# Tuning a nanobody against a DUF3783 domain protein

One glutamate stood out on the target, a DUF3783 domain-containing protein from Terrisporobacter sp. Sitting on a helix, it was hydrogen-bonded to three consecutive residues of the starting binder, a 116-residue nanobody. All structures and outcomes described here reflect a structure prediction model's view of the interface, and none was measured in a laboratory.

Target sequence: MSFEKLNQSSISNINDRSCMIIVNFNKKECSMIKNIGRLVGIKDFIFVDSKSGKTIIKDILNDSISDDNEEVWTNKALIFNNITQLKINGFLDSLKKMKMARPLSAVVTDTTIDWTLNKLVYNLIQERQALKSGQTLNH

Starting nanobody sequence: EVQLQASGGGLVQAGGSLRLSCAASRSISLFISMGWYRQAPGKQRELVASISSRGSTEYPDSVKGRFAISRDNAENTVYLQMNSLKPEDTAVYYCNTEGRFSVGFWGQGTQVTVSS

Folding the sequences together gives this model.
């Protein structure tokens, strides 16, 4: 995957909604997220928790969200769709300045848009664990 | 969590050379790619060089043949050798990583100033 695509493709062309999916944040944190978003030019937010874990990312982006997942997990995640790398970096830097722990963070791609929220969060956890242990990730 | 420390910038005359370093706090073999970007005042940040975990490199035409990215997995460091520098290369240079699914990490910038 080339970095020329990074300049274009921090924005996936498979869904043109410019938004964030906000996972497992509490009410106070969600208010902070909205405020930071406004400052960096992100205005569209979808709030979910682990109950939506069986919903496919594509369906979340289309506001077709089910609450049928019985598995409970509390991991916090931010999922960016059609948002430039500059805005994403500015958002995450602002969270760091607010002394929030860096949440799991992903961009929607042509691969991940067909995943469930459960699967995406699981893979983000595995990536983070590999970083802690120094192990190489294979795809 | 992953910290990237960019260094090696400075003031150089046109035609000169600089070598930038980006040291990572974690193994760089964990990322699908690492890269260098630059941003001049009033302009958008642009790609300068990238290197994949497999060693493949890419450069925009504006720096191709003058800049070379390399990596040292043992030192967890990525380098940018900049030769034949021009005043238009003046910018803040940033290094970054890219994960397979996760948002990557960015370092703080290092200033490169090329005088005529």
């Amino acid at each position: 995957m080339s970095f020329e695509k990074l300049n274009q493709s921090s924005i996936s062309n498979i869904n043109d909604r410019s938004c964030m999916i906000i996972v497992n944040f509490n009410k106070k944190e969600c208010s902070m997220i909205k405020n930071i978003g406004r400052l960096v030019g992100i205005k569209d937010f979808i709030f979910v928790d682990s109950k939506s874990g069986k919903t496919i990312i594509k369906d979340i982006l289309n506001d077709s969200i089910s609450d049928d997942n019985e598995e409970v997990w509390t991991n916090k995640a931010l999922i960016f769709n059609n948002i430039t790398q500059l805005k994403i970096n500015g958002f995450l830097d602002s969270l760091k300045k607010m002394k929030m722990a860096r949440p799991l963070s992903a961009v929607v791609t042509d691969t991940t848009i067909d995943w469930t929220l459960n699967k995406l969060v699981y893979n983000l956890i595995q990536e983070r664990q590999a970083l802690k242990s120094g192990q190489t990730l294979n795809h | 969590e992953v910290q990237l420390q960019a260094s090696g910038g400075g003031l150089v005359q046109a035609g000169g050379s600089l070598r930038l370093s980006c040291a990572a706090s974690r193994s760089i073999s964990l990322f699908i790619s690492m890269g260098w970007y630059r941003q001049a005042p009033g302009k958008q940040r642009e790609l300068v060089a990238s290197i994949s975990s497999r060693g493949s490199t890419e450069y925009p035409d504006s720096v191709k043949g003058r800049f070379a990215i390399s990596r040292d997995n043992a030192e967890n460091t990525v380098y940018l050798q900049m030769n034949s520098l021009k005043p238009e290369d003046t910018a803040v240079y940033y290094c970054n990583t890219e994960g397979r699914f996760s948002v990557g990490f960015w370092g703080q910038g290092t200033q490169v100033t090329v005088s005529s």

Residues are numbered sequentially along each chain, without an antibody numbering scheme.

The glutamate was the target's Glu127, and its partners were Arg100, Phe101 and Ser102 in the nanobody's CDR3 loop. Next along the loop, Val103 lay among the target's Phe80, Ile88, Leu92, Ser105 and Ala106. CDR1 covered the target's Leu131, while framework and other loop residues gathered around its Phe3. Each candidate was compared with the parent sequence, the best design up to that point.

## S102Q and G104Q

The first candidate combined S102Q and G104Q in CDR3 and was expected to be a much weaker binder. In the parent sequence, Ser102 had bonded to the target's Glu127 through both backbone and side chain, and the Gly104 backbone to the target's Arg102. With the glutamines, no reliable pose emerged. Their length may have crowded the loop, but neither could be blamed alone. The parent sequence was retained.

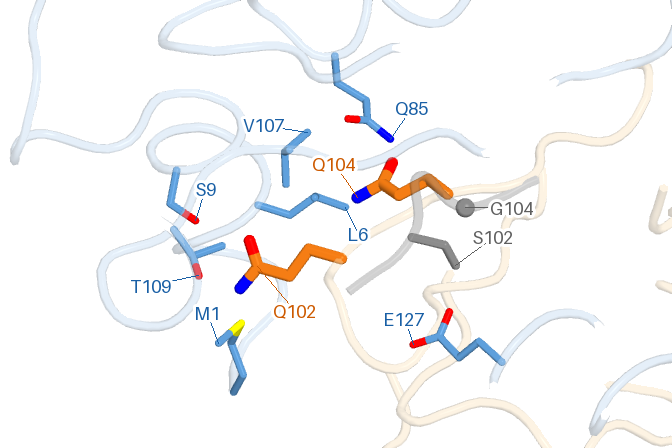
S102Q and G104Q laid onto the earlier pose near the target's Gln85, Val107 and Glu127, with old side chains gray, new ones orange and target residues blue. In every panel, a dashed line is a polar contact in that particular model; the text counts only contacts that most of the models share.

## G35N and S102D

Computed binding went down with G35N in CDR1 and S102D in CDR3. Gly35 had only grazed the target's Phe3, whereas Ser102 had bonded to its Glu127. An aspartate could repel that glutamate, and an asparagine needs more room than glycine. The candidate's placement was too uncertain to test either explanation, and it was dropped.

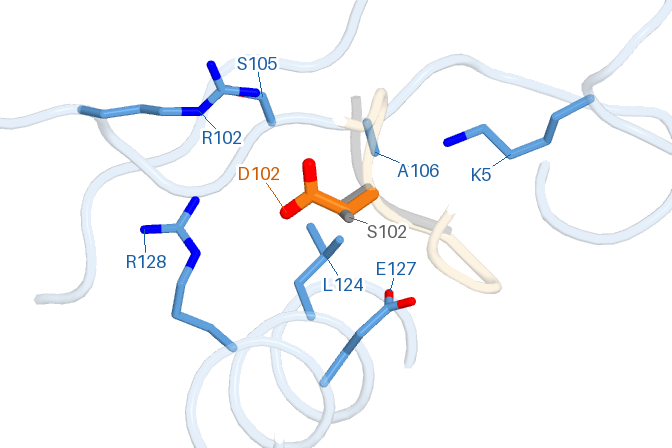
S102D with the target's Arg102, Leu124, Glu127 and Arg128.

## F105L

The CDR3 mutation F105L was predicted to impair binding. Phe105 had rested against the target's Arg102, and the leucine candidate could not be docked with confidence. An aromatic face can pair favorably with arginine's flat, charged group, which leucine probably could not imitate. Phenylalanine stayed.

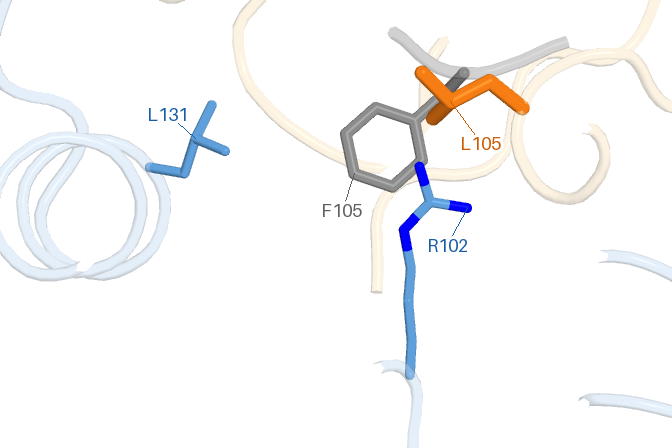
F105L laid onto the earlier pose beside the target's Arg102 and Leu131.

## R100K and V103P

Together, the CDR3 mutations R100K and V103P were predicted to be beneficial. Lys100 kept arginine's positive charge and its backbone bond to the target's Glu127. Pro103 filled much the same site as valine, exchanging contact with the target's Phe80 for Val107. Having no amide hydrogen, it lost the backbone pairing with the target's Ser105, but the nanobody's Phe101 gained one with Val107.

Elsewhere, the nanobody's Arg26 bonded to the target's Gln135, and its Arg45 met the target's Leu86. The gain could not be assigned to either mutation alone. Both entered the parent sequence.

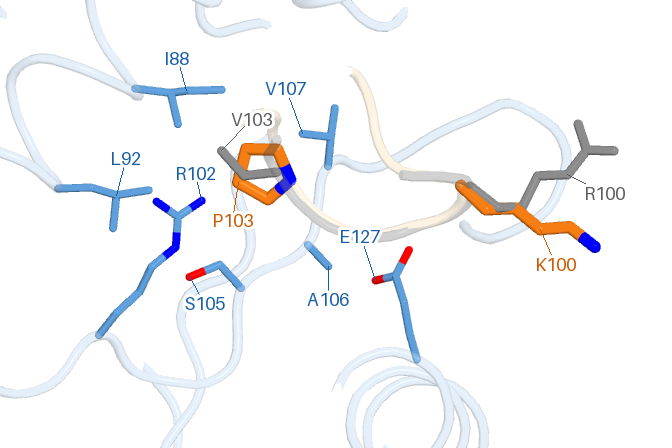
V103P and R100K with the target's Ile88, Leu92, Ser105, Val107 and Glu127.

## S102L

With S102L, computed binding fell sharply. Leucine removed the hydroxyl that had bonded to the target's Glu127, and no dependable pose remained. In this version of CDR3, the larger, nonpolar side chain apparently found nothing to offset that loss. The mutation was not kept.

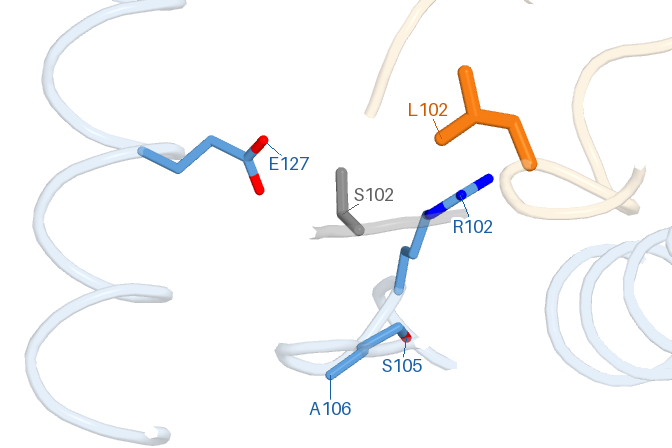
S102L laid onto the earlier pose near the target's Ser105, Ala106 and Glu127.

## S27G and L30I

The CDR1 pair S27G and L30I was predicted to be neutral. Ser27 had brushed the target's Gly134, while Gly27 made no lasting contact. Ile30 preserved leucine's packing against the target's Leu131 and also reached Gly134, and the pose shifted. This patch seemed to accept either hydrophobic isomer. The parent sequence stood.

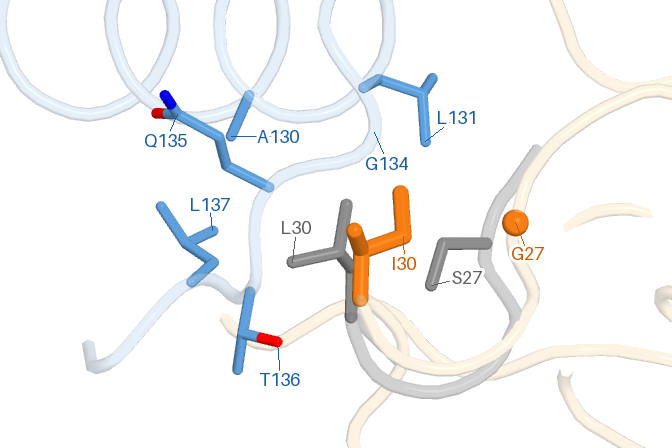
L30I and S27G near the target's Ala130, Leu131, Gly134 and Gln135.

## F101Y

The candidate carrying F101Y in CDR3 was expected to be a stronger binder. Like phenylalanine, Tyr101 packed against the target's Thr112, Trp115, Asn123 and Glu127, with backbone bonds to Val107 and Glu127. The nanobody's Leu30 gained contact with the target's Ala130, but its Glu1 lost a salt bridge to Lys96 and its Arg26 lost the bond to Gln135.

A hydroxyl might suit such partly polar surroundings, although the contacts did not explain the improvement. Tyr101 joined the parent sequence.

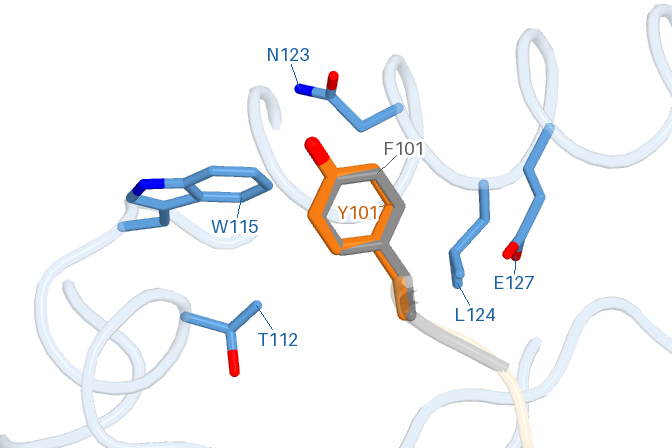
F101Y among the target's Thr112, Trp115, Asn123, Leu124 and Glu127.

## K100R and G104S

K100R and G104S in CDR3 were predicted to be strongly deleterious. Both original residues had bonded through their backbones, Lys100 to the target's Glu127 and Gly104 to its Arg102. The candidate had no well-defined pose. Because arginine had been compatible with the starting complex, suspicion fell more on serine, which cannot adopt all of glycine's backbone conformations. Neither mutation was kept.

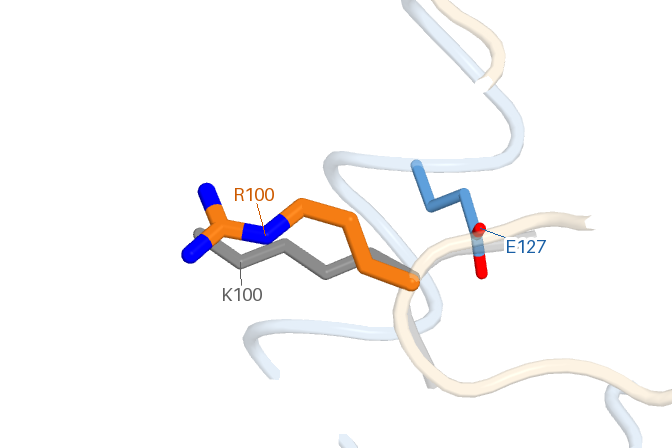
K100R beside the target's Glu127.

## P103V

Reverting the CDR3 proline with P103V left computed binding about unchanged. Valine recovered the target's Phe80 and the backbone pairing with Ser105 but gave up Val107. Meanwhile, the nanobody's Tyr101 lost its Val107 bond and its packing on Glu127, and Leu30 left Ala130.

The two arrangements seemed to be an even trade, suggesting that the site accepted either compact, nonpolar residue. This also cast doubt on proline as the source of the earlier gain. Pro103 remained in the parent sequence.

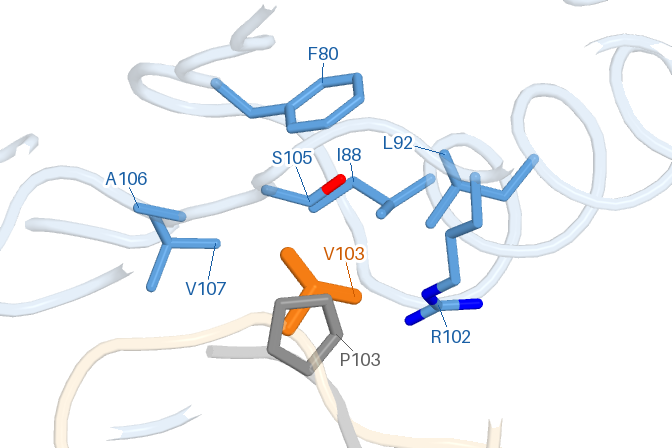
P103V among the target's Phe80, Ile88, Leu92, Ser105 and Val107.

## S27P, S102T and F105D

Combining S27P in CDR1 with S102T and F105D in CDR3 was predicted to impair binding severely. The original residues had contacted the target's Gly134, Glu127 and Arg102, respectively, and the candidate could not be placed reliably. Threonine retained a hydroxyl but added a branch, proline restricted the backbone, and aspartate replaced an aromatic face with a charge. Any of these might have contributed, and all were discarded.

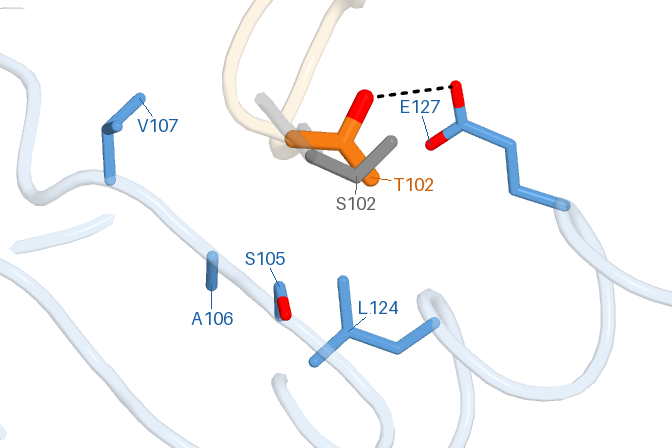
S102T near the target's Ser105, Ala106, Leu124 and Glu127.

## R26P

Computed binding went down with R26P in CDR1. Arg26 had no persistent target contact in the parent sequence, whereas Pro26 packed against the target's Leu131. However, the nanobody's Leu30 lost contact with the target's Ala130. Proline may have reshaped the loop at a cost greater than the new contact's worth. Arginine stayed.

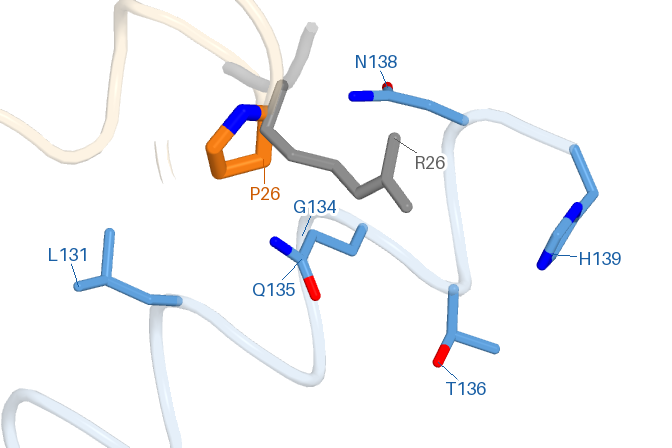
R26P near the target's Leu131, Gly134 and Gln135.

## G104D

On its own, G104D in CDR3 gave a candidate expected to be a far weaker binder. No trustworthy pose remained in which to assess the backbone bond to the target's Arg102. This result isolated position 104, and together with the glutamine and serine candidates it suggested a need for glycine's small size or flexibility. Gly104 was retained.

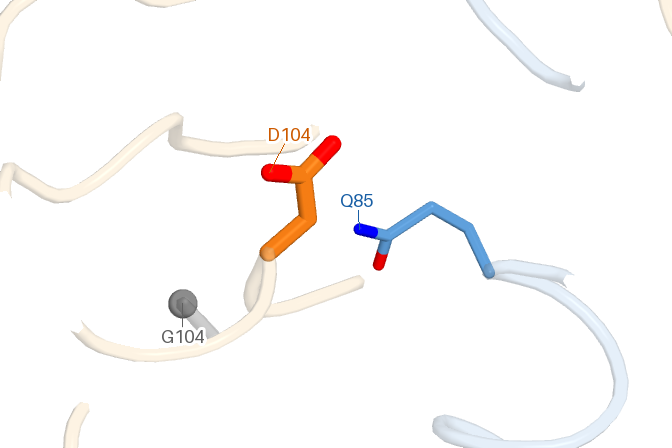
G104D beside the target's Gln85.

## R26P, G99D and Y101S

R26P in CDR1, with G99D and Y101S in CDR3, was predicted to be highly deleterious. Serine removed the ring that had lain against the target's Thr112, Trp115 and Asn123. Aspartate introduced negative charge where Gly99 had skimmed the target's Glu127, and the proline had already been unfavorable alone. With the pose unresolved, their shares of the loss were unknown. None was carried forward.

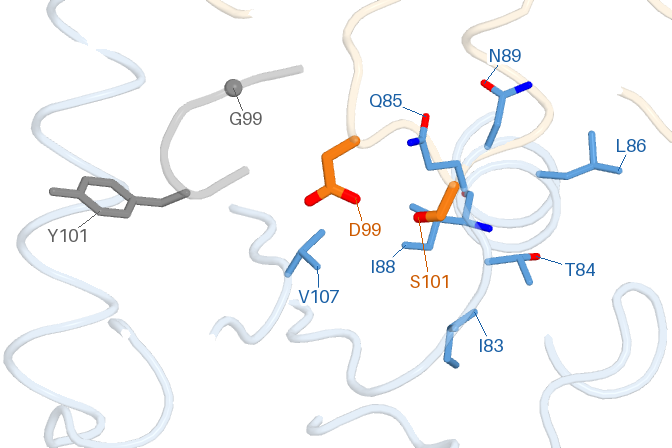
Y101S and G99D laid onto the earlier pose, with the target's Gln85, Ile88, Asn89 and Val107.

## Y101I and G104W

Computed binding dropped steeply with the CDR3 pair Y101I and G104W. Ile101 kept the backbone bond to the target's Val107 and the packing on Trp115 and Asn123. It gained Leu124 but lost Thr112 and Glu127. Trp104 packed against and bonded to the target's Gln85, replacing glycine's bond to Arg102. The new contacts apparently did not compensate for the lost ones, and the parent sequence was unchanged.

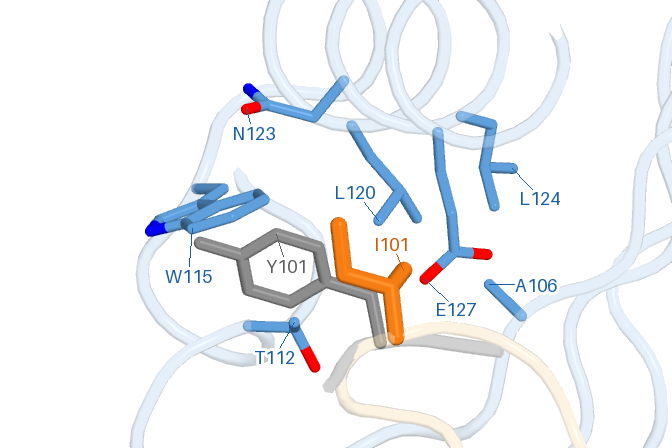
Y101I among the target's Thr112, Trp115, Asn123, Leu124 and Glu127.

## F31D

The CDR1 mutation F31D was predicted to impair binding greatly. Phe31 had packed against the target's Leu131, and its replacement left the docking uncertain. A carboxylate is a poor partner for leucine, although the ring might also have supported the nanobody's own loops. Phe31 was kept.

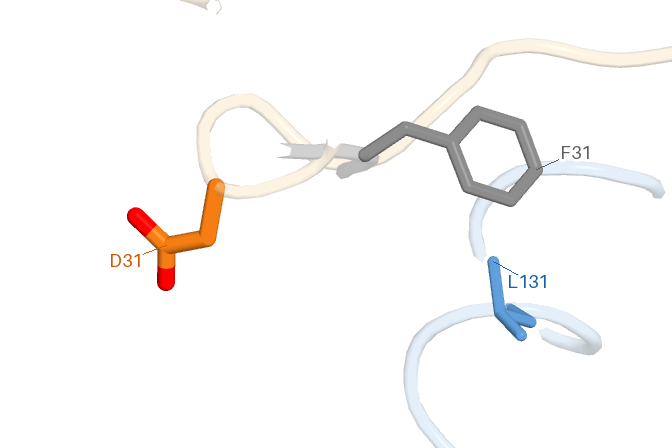
F31D laid onto the earlier pose beside the target's Leu131.

## R26G, S27A and G104L

A much weaker binder was expected from R26G and S27A in CDR1 with G104L in CDR3. Arg26 had lacked a stable partner, Ser27 had touched the target's Gly134, and Gly104 had bonded to its Arg102. No convincing pose was found. Losing Gly104 was the likeliest cause given the earlier candidates, though it was not isolated here. All three mutations were dropped.

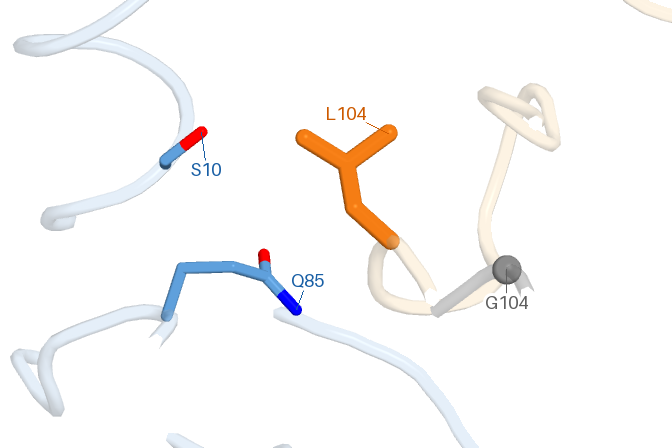
G104L near the target's Ser10 and Gln85.

## G99L, S102L and P103V

Computed binding went up with G99L, S102L and P103V, all in CDR3. Where glycine had hardly touched the target's Glu127, Leu99 packed against its Leu131, a contact the nanobody's Phe31 now lost. Leu102 gave up serine's side-chain bond to Glu127 but kept the backbone bond, and it packed against the target's Leu104, Leu124, Glu127 and Arg128. Val103 restored the pairing with the target's Ser105, while Tyr101 lost its Val107 bond and its packing on Glu127.

S102L had been strongly deleterious in an earlier parent sequence, and P103V alone had been neutral. Leu102 may therefore have needed valine's backbone pairing, Leu99 or Tyr101 to settle into place, but no candidate separated these possibilities. All three mutations were adopted.

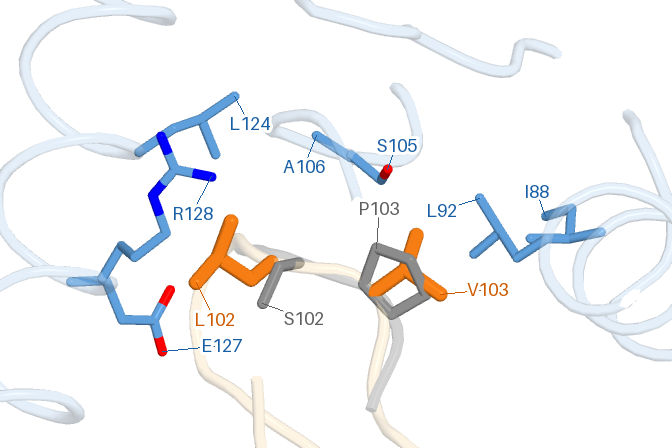
P103V and S102L with the target's Ile88, Leu92, Ser105, Leu124, Glu127 and Arg128.

## The resulting design

This last candidate was the best overall, with a confidently modelled interface and much stronger predicted binding than the starting nanobody. It carried G99L, R100K, F101Y and S102L, with position 103 back at its original valine.

Final nanobody sequence: EVQLQASGGGLVQAGGSLRLSCAASRSISLFISMGWYRQAPGKQRELVASISSRGSTEYPDSVKGRFAISRDNAENTVYLQMNSLKPEDTAVYYCNTELKYLVGFWGQGTQVTVSS

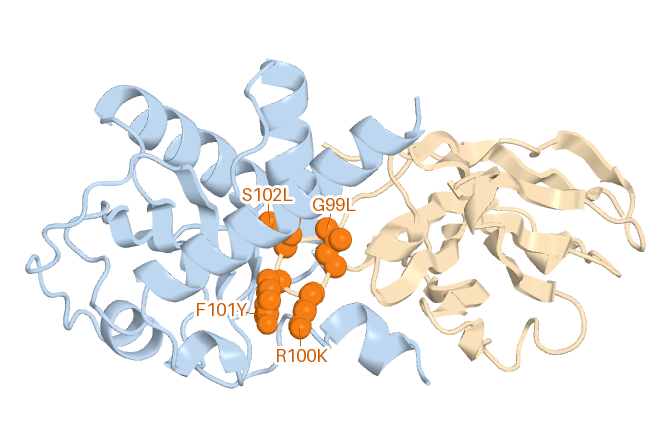
The final complex, with the target pale blue, the nanobody pale orange and side chains that differ from the start as orange spheres.

## What this target wants from a binder

The predictions favored an interface carried by CDR3, with the backbone of positions 100 to 102 bonded to the target's Glu127 and that of 103 and 104 to its Arg102. Lysine served at 100, though its advantage was never isolated. Position 101 favored an aromatic ring against the target's Trp115, tyrosine more than phenylalanine. Position 103 accepted valine or proline against the target's Ile88 and Leu92. Position 104 favored glycine, and 105 preferred phenylalanine to leucine.

Position 102 depended on context. Serine offered a hydrogen bond, while leucine offered broader packing but was favored only in the candidate that also had Leu99 and Val103. The target's Leu131 suited nonpolar partners, including the nanobody's Leu99 and either leucine or isoleucine at 30.

The predictions argued against any tested replacement of Gly104, proline at 26 and aspartate at 31. Less directly, they discouraged removing the ring at 101 or placing acidic residues near the target's Glu127.